Mutating a nanobody against a Solanum lipid-transfer protein

The target was a non-specific lipid-transfer protein from Solanum: MSLCFVLANADVECTDVISNLFPCQGFLMNGDKSPSVACCSGAQTIAKQFQDSEKPDRESICLCLKNAAINLPIDLKKAAMLPLLCNFTTTIRIDPNVDCTK

The starting nanobody was: EVQLVESGGGLVQPGGSLRLSCAASGFTFGPLIVIGWVRRAPGKGEELVARVLVFDGATSYADSVKGRFTISADISKNTAYLQMNSLRVEDTAVYYCARVLRPLGSRSYLFDYWGQGTLVTVSS

The predicted pose of the binder on its target:
């Protein structure tokens, strides 16, 4: 495993938002019973980015997560449990029916 | 064993094109995977030039390559590609394919697997 620090642009990109959920794949999609530490760290990062962002970027983050929920077999009950299981609070949801304009 | 193997580098004249490939083995492209291309030019640091989110094909590019490079992924072949057009001398670098583990906050990234690199030389 090679770890490397690489600079990129600062705009909100779905590639960045969704890569935070990669460690959560087992929990959200493949039957794992609980989120790993890496999964919780990624979920917390998304929640913090959302909280710290202005409305256009919050809407972009929401749309990234909505698109994933529409196109992937995500366990929506487990997704809703992430804030509780990982000890953070948030207003964003991984939900194919969410209204990202609000 | 997880491997990423780059191919397609070589010598090309300015204005030319090359297509790099990144074949994965030891894991399959899952839907939450992001594959990136990082380049390292002589005397310069590493630059993440392109990323692709596998499940929907969403991409992101460095400003230095926008409009000239196109990243894509083919799940059925477990392979990512970088189409490089309108090549310039400053594109000369070793190009690495890498799997993004996660962003590290503002403008930094952590990768867990890297290829060995493929050399692209743009020279007249």
């Amino acid at each position: 495993m090679s770890l490397c620090f690489v600079l990129a642009n600062a705009d909100v990109e779905c590639t960045d938002v969704i890569s935070n959920l990669f460690p959560c794949q087992g929990f959200l999609m493949n039957g794992d019973k609980s989120p790993s530490v890496a999964c919780c760290s990624g979920a917390q990062t998304i929640a913090k980015q959302f909280q710290d962002s202005e409305k256009p970027d919050r809407e972009s983050i929401c749309l990234c997560l909505k698109n994933a929920a529409i196109n992937l077999p995500i366990d929506l009950k487990k997704a809703a449990m992430l804030p509780l299981l990982c000890n953070f609070t948030t207003t964003i949801r991984i939900d194919p029916n969410v209204d990202c304009t609000k | 064993e997880v491997q990423l193997v780059e191919s397609g580098g070589g010598l090309v004249q300015p204005g030319g094109s090359l297509r790099l490939s990144c074949a994965a083995s030891g894991f399959t492209f899952g839907p939450l995977i992001v594959i990136g291309w990082v380049r390292r030019a002589p005397g310069k640091g590493e630059e993440l030039v392109a990323r692709v989110l596998v499940f929907d094909g969403a991409t992101s590019y460095a400003d230095s390559v926008k409009g000239r490079f196109t990243i894509s992924a083919d799940i059925s072949k477990n392979t990512a590609y970088l189409q490089m057009n309108s090549l310039r001398v400053e594109d000369t670098a070793v190009y690495y394919c890498a799997r993004v583990l996660r962003p590290l906050g503002s403008r930094s990234y952590l990768f867990d697997y890297w290829g060995q690199g493929t050399l692209v030389t743009v020279s007249s």

The site spanned the target's N-terminal loop, a helical stretch from Cys14 to Met29, and patches around Gln49 and from Asn67 to Leu72. Residues are numbered sequentially along each chain, not by an antibody scheme. All structures and outcomes here came from prediction, and none was measured. The starting nanobody, which had no reliable modelled pose, served as the first working design.

Mutant 1. Arg51Tyr, Leu53Val and Asp56Gln, all in CDR2, were together predicted to be harmful. Neither the parent nor the mutant could be placed confidently on the target, so no contacts explained the difference.

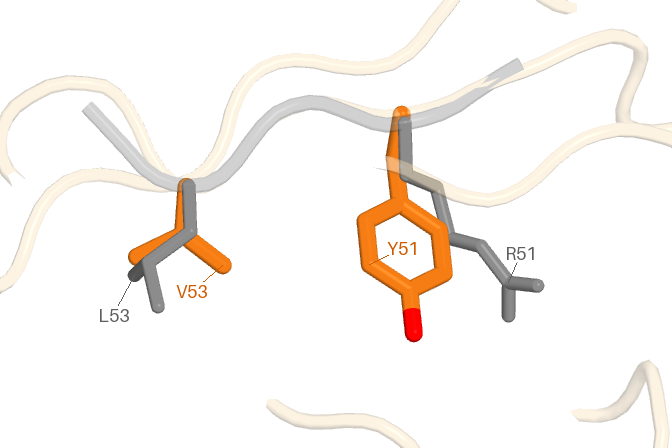
Arg51Tyr and Leu53Val with the old binder laid onto the new pose, old side chains gray and new ones orange; target residues, blue in close-ups, were too distant to draw. Throughout, dashed lines are the polar contacts of just the one model drawn; only those that persist from model to model count as bonds in the text.

Mutant 2. Gly30Gln in CDR1 increased predicted affinity and became the working design. A credible pose emerged, with Gln30 just grazing target Phe22 and Gln25. Such light contact explained little, though replacing a flexible glycine may have steadied the loop.

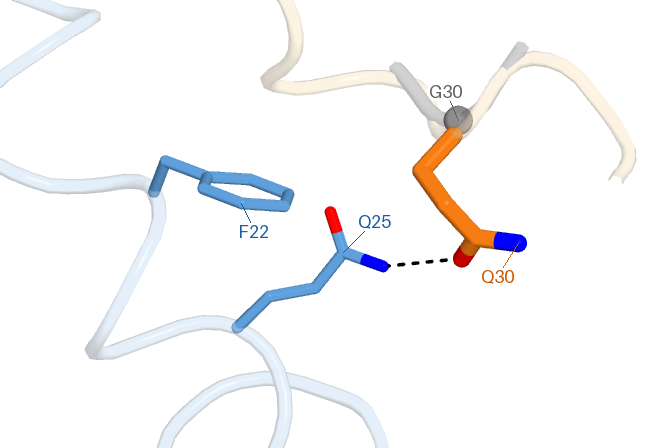
Gly30Gln beside target Phe22 and Gln25.

Mutant 3. Phe55Leu in CDR2 was predicted to weaken binding greatly. The phenylalanine had rested against target Asn67, Ala68, Asn71 and Leu72, and with leucine the pose became uncertain. Both side chains are hydrophobic, which suggested that this patch needed the reach or flat face of a ring.

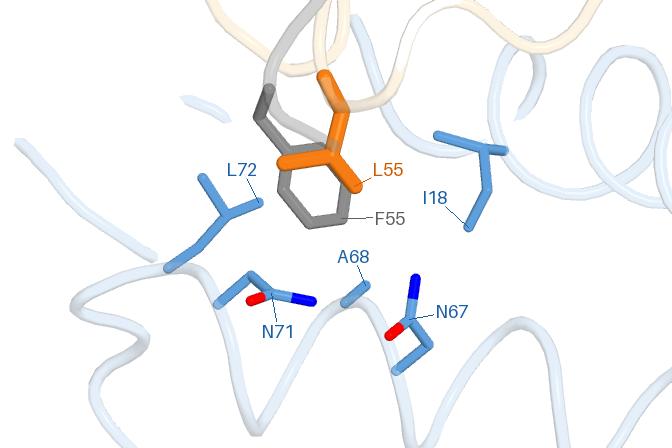
Phe55Leu with target Ile18, Asn67, Ala68, Asn71 and Leu72.

Mutant 4. Leu32His in CDR1, Phe55Val in CDR2 and Ser108Leu in CDR3 underperformed badly in silico, leaving no dependable pose. Binder Leu32 had nestled among target Ile18, Phe22, Gln25, Met29 and Leu72, while Ser108 had only brushed target Cys4 and Phe5. A polar histidine in greasy surroundings and the missing ring at 55 were both plausible causes, but could not be separated.

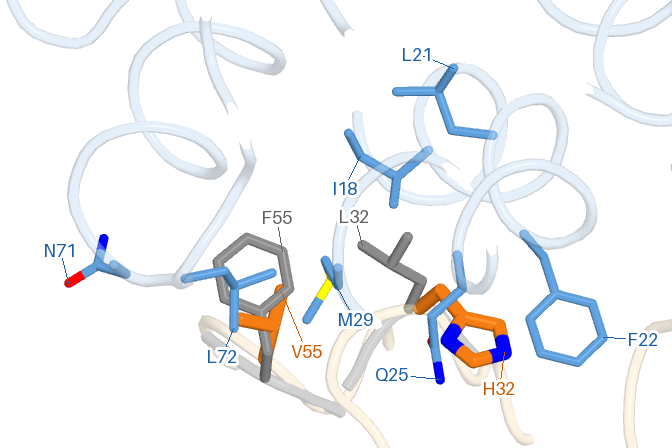
Leu32His and Phe55Val laid onto the earlier pose, near target Ile18, Phe22, Gln25, Met29 and Leu72.

Mutant 5. Ile33Leu in CDR1, with Phe55Tyr and Thr59Asn in CDR2, was predicted to be helpful, and all three were carried forward. Tyr55 kept the ring against target Ala68, Asn71 and Leu72 and added hydrogen bonds to Asn67 and the Ala68 backbone. Like their predecessors, Leu33 leaned on target Phe22 and Asn59 skimmed target Glu13 and Thr15. The pose shifted and shed some packing, including binder Leu32 against target Leu72. The tyrosine hydroxyl was the likeliest source of the gain, although it was not tested alone.

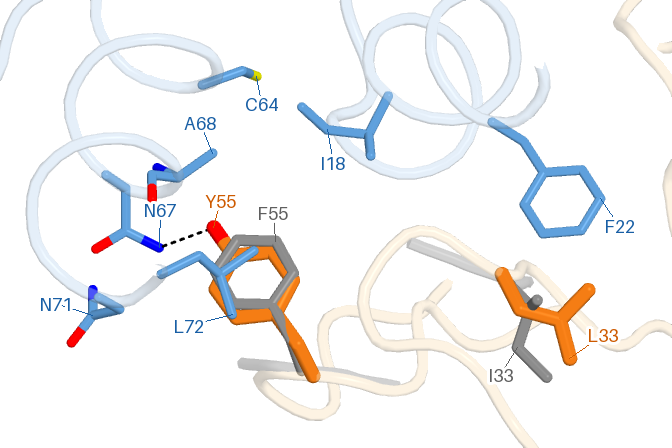
Phe55Tyr and Ile33Leu with target Phe22, Asn67, Ala68, Asn71 and Leu72.

Mutant 6. Ala58Leu in CDR2 sharply decreased predicted affinity. The alanine had made only glancing contact with target Thr15, and the mutant had no trustworthy pose from which to read a cause.

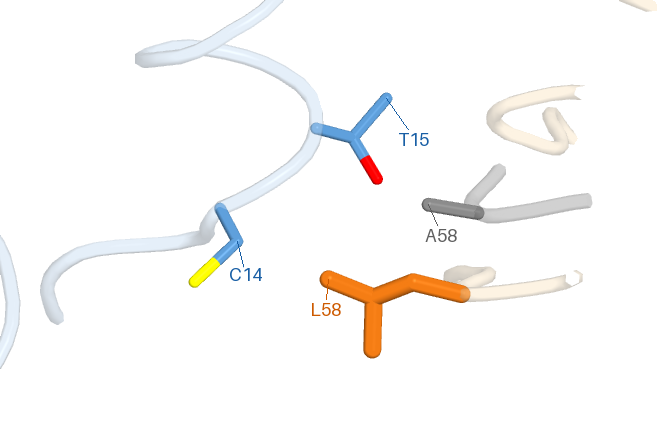
Ala58Leu beside target Cys14 and Thr15.

Mutant 7. Val52Ile in CDR2 underperformed in silico. Either side chain scarcely reached target Thr15, but binder Arg99 lost its packing against target Phe22. The extra methyl group may have acted indirectly, by nudging neighbouring loops.

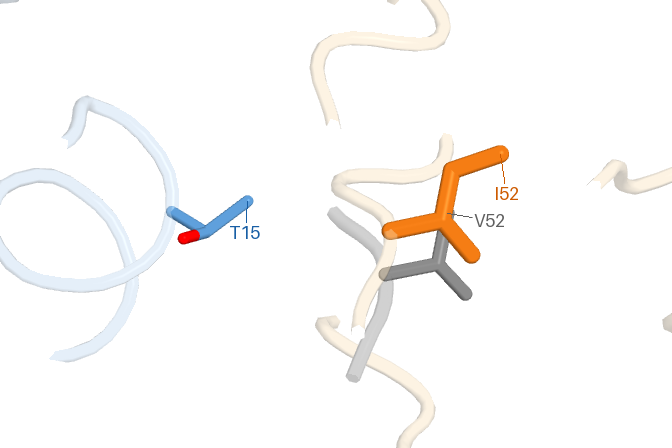
Val52Ile next to target Thr15.

Mutant 8. Tyr55Asn in CDR2 was predicted to be very harmful. Asparagine retained only the contact with target Leu72, giving up the tyrosine's hydrogen bonds and its packing against Ala68 and Asn71. The pose moved, parting binder Leu32 from target Ile18 and binder Asp56 from target Asn67. A short polar side chain apparently could not stand in for the ring.

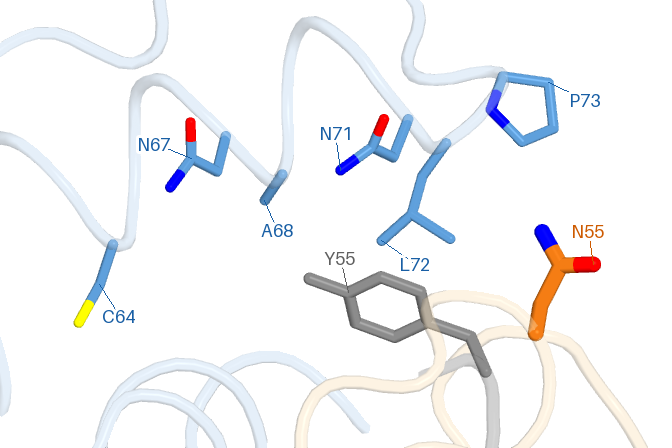
Tyr55Asn with target Asn67, Ala68, Asn71 and Leu72.

Mutant 9. Gln30Gly and Leu32Phe, both in CDR1, were predicted to weaken binding. Gln30 had been hydrogen-bonded to target Gln25, which glycine hardly touched. Phe32 spread further across the hydrophobic patch, reaching target Leu28, Leu72 and Ile74, but lacked leucine's backbone hydrogen bond to Gln25. Elsewhere, binder Arg51 gained a salt bridge to target Glu13, while binder Tyr55 and Asp56 lost hydrogen bonds to target Ala68 and Asn67, respectively. The new contacts seemingly did not repay the losses.

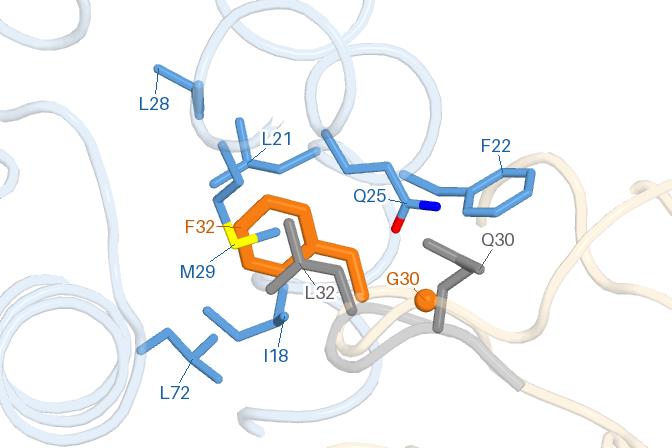
Leu32Phe and Gln30Gly with target Ile18, Phe22, Gln25, Leu28, Met29 and Leu72.

Mutant 10. With Pro31Arg in CDR1 and Asp56Tyr in CDR2, predicted affinity decreased steeply. The proline had sat against target Met29 and Leu72, whereas arginine met Pro73. Tyr56 traded a hydrogen bond to target Asn67 for one to the Ala68 backbone, plus nearby packing. The shifted pose gained CDR2 contacts with target Thr15 but separated binder Gln30 from target Gln25 and binder Leu32 from target Ile18. Dislodging CDR1 may have been the main cost.

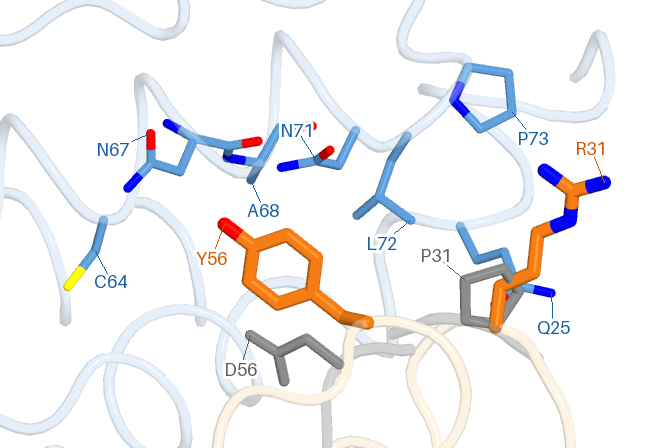
Asp56Tyr and Pro31Arg with target Gln25, Asn67, Ala68, Asn71, Leu72 and Pro73.

Mutant 11. Asp56Glu in CDR2 was predicted to be harmful. The longer acid hydrogen-bonded to target Asn71 instead of Asn67, and the pose shifted. Binder Ser60 gained hydrogen bonds to target Glu13 and Thr15, but CDR1 lost packing against target Ile18 and Leu72, and binder Tyr55 lost its bond to target Asn67. With the charge unchanged, length was the probable problem.

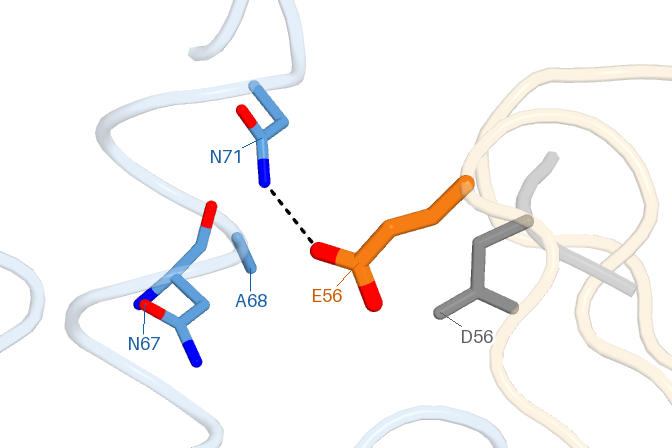
Asp56Glu beside target Asn67, Ala68 and Asn71.

Mutant 12. Tyr55Thr in CDR2, with Arg99Leu and Tyr109Ser in CDR3, underperformed severely in silico and yielded no convincing pose. Besides removing the ring at 55, it shortened side chains that had engaged the target helix: Arg99 had lain against target Phe22, and Tyr109 had hydrogen-bonded to target Asp16. Any of the three could have contributed.

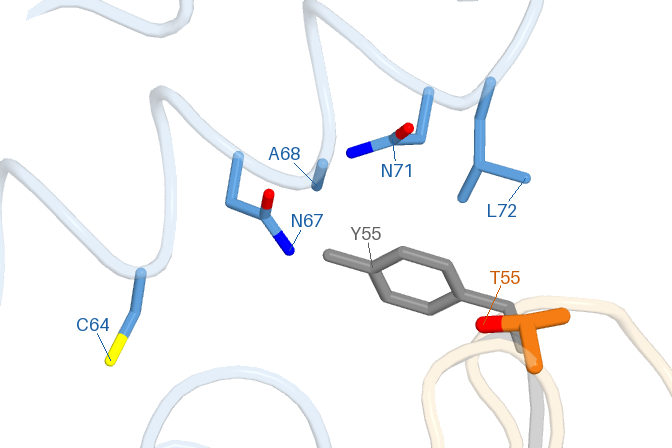
Tyr55Thr laid onto the earlier pose, with target Asn67, Ala68, Asn71 and Leu72.

Mutant 13. Gln30Gly and Leu32Phe in CDR1, now with Ala58Gly in CDR2, decreased predicted affinity. Position 58 still only skimmed target Thr15, and the other changes largely echoed mutant 9. This time Phe32 kept the backbone hydrogen bond to target Gln25, so the shared loss of bonds from binder Gln30, Tyr55 and Asp56 seemed a better explanation for both results.

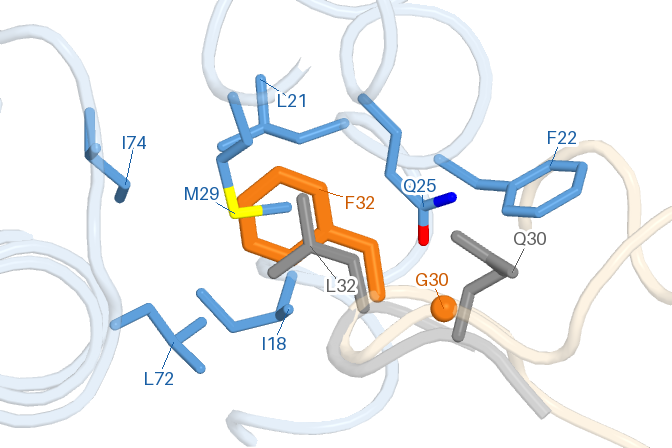
Leu32Phe and Gln30Gly with target Ile18, Phe22, Gln25, Met29, Leu72 and Ile74.

Mutant 14. Ala58Leu in CDR2 and Asp112Glu in CDR3 outperformed the working design in silico, and both were kept. Leu58 settled against target Cys14 and Thr15 in a shifted pose. Binder Arg51 formed a salt bridge with target Glu13, binder Arg99 hydrogen-bonded to the target Ser19 backbone, and binder Leu101 met target Asn20, while binder Ser60 and Pro103 lost packing. Ala58Leu alone had fared very poorly in the same background, so Glu112 made the difference. It had no steady target contact, and may have acted through the shape of CDR3.

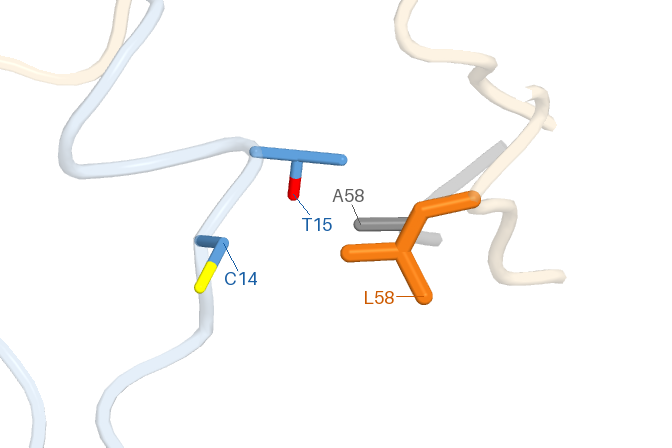
Ala58Leu with target Cys14 and Thr15.

Mutant 15. Ser108Arg in CDR3 was predicted to strengthen binding and joined the working design. Serine had hardly reached target Cys4 and Phe5, whereas arginine lay against Phe5. Its long chain and flat, charged tip suit aromatic rings, which may explain the gain.

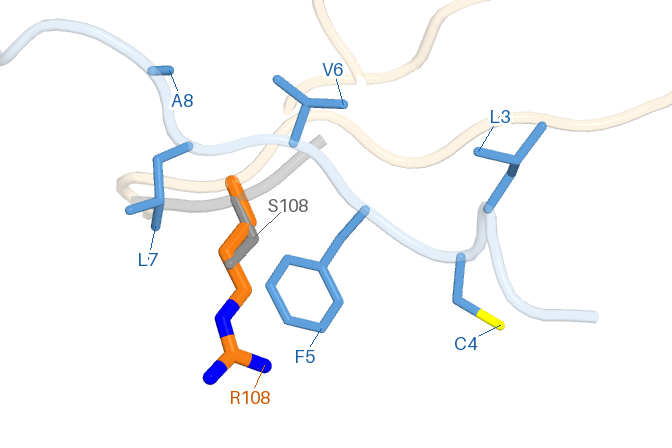
Ser108Arg alongside target Leu3 through Ala8, including Phe5.

Mutant 16. Arg99Val in CDR3 was predicted to be very harmful, and the pose was no longer well defined. Arginine had both hydrogen-bonded to the target Ser19 backbone and pressed against Phe22. Valine's side chain cannot make that bond and was probably too short to replace the packing.

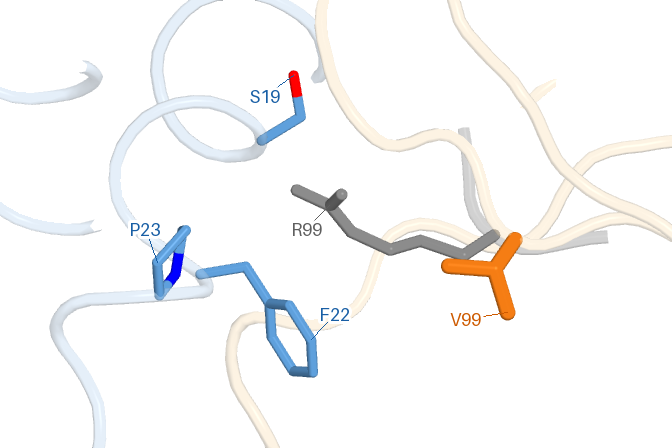
Arg99Val near target Ser19, Phe22 and Pro23.

Mutant 17. Val100Thr, Arg107Lys and Glu112Asp, all in CDR3, greatly decreased predicted affinity and left the pose unresolved. Val100 had only grazed target Ser19, while Arg107 had paired backbones with target Ala8 and rested on Ala10. The mutant also restored the Leu58 and Asp112 combination of mutant 6, a plausible but unisolated cause.

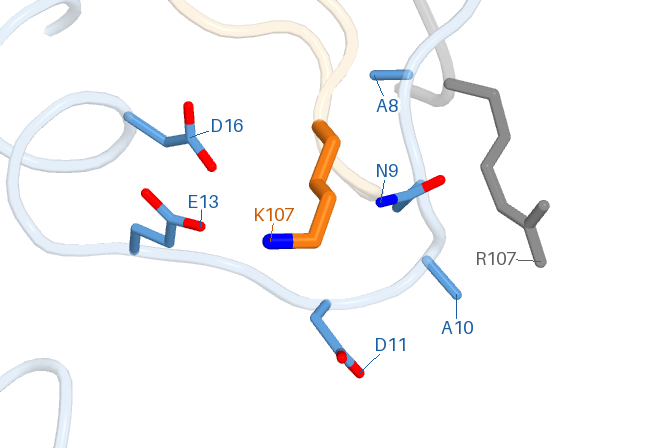
Arg107Lys laid onto the earlier pose, with target Ala8, Asn9, Ala10, Asp11, Glu13 and Asp16.

The best design overall was mutant 15, which carried Gly30Gln, Ile33Leu, Phe55Tyr, Ala58Leu, Thr59Asn, Ser108Arg and Asp112Glu. It far outperformed the start in silico and had a confidently predicted interface.

Its sequence was: EVQLVESGGGLVQPGGSLRLSCAASGFTFQPLLVIGWVRRAPGKGEELVARVLVYDGLNSYADSVKGRFTISADISKNTAYLQMNSLRVEDTAVYYCARVLRPLGSRRYLFEYWGQGTLVTVSS

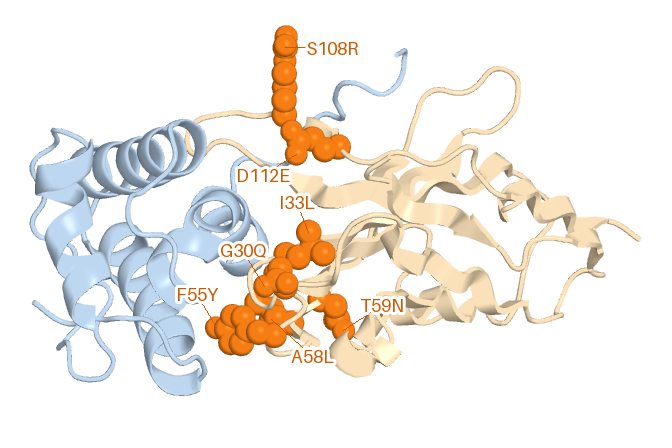
The final complex, with the target pale blue, the binder pale orange and side chains that differ from the start as orange spheres.

In CDR1, the predictions favored glutamine at 30 beside target Gln25 and Asn30, with Pro31, Leu32 and Leu33 covering the hydrophobic surface of target Ile18, Phe22, Met29 and Leu72. In CDR2, they favored an aromatic ring at 55, with tyrosine adding hydrogen bonds to target Asn67 and Ala68, and aspartate over glutamate at 56. Leucine at 58 was favored only alongside glutamate at 112. In CDR3, they favored arginines at 99 and 108, against target Phe22 and Phe5. Binder Arg51 and Arg102 also formed salt bridges to the target's acidic Glu13 and Asp16 patch, and binder Leu104 reached target Val17 and Ile46, although none of these was tested alone.

The changes to avoid, by the same predictions, were removing the ring at 55, shortening Arg99 to valine, enlarging Val52 to isoleucine, pairing Gly30 with Phe32, and pairing Arg31 with Tyr56. Extra packing in one spot tended not to help when it cost CDR1 and CDR2 their hydrogen bonds to target Gln25 and Asn67.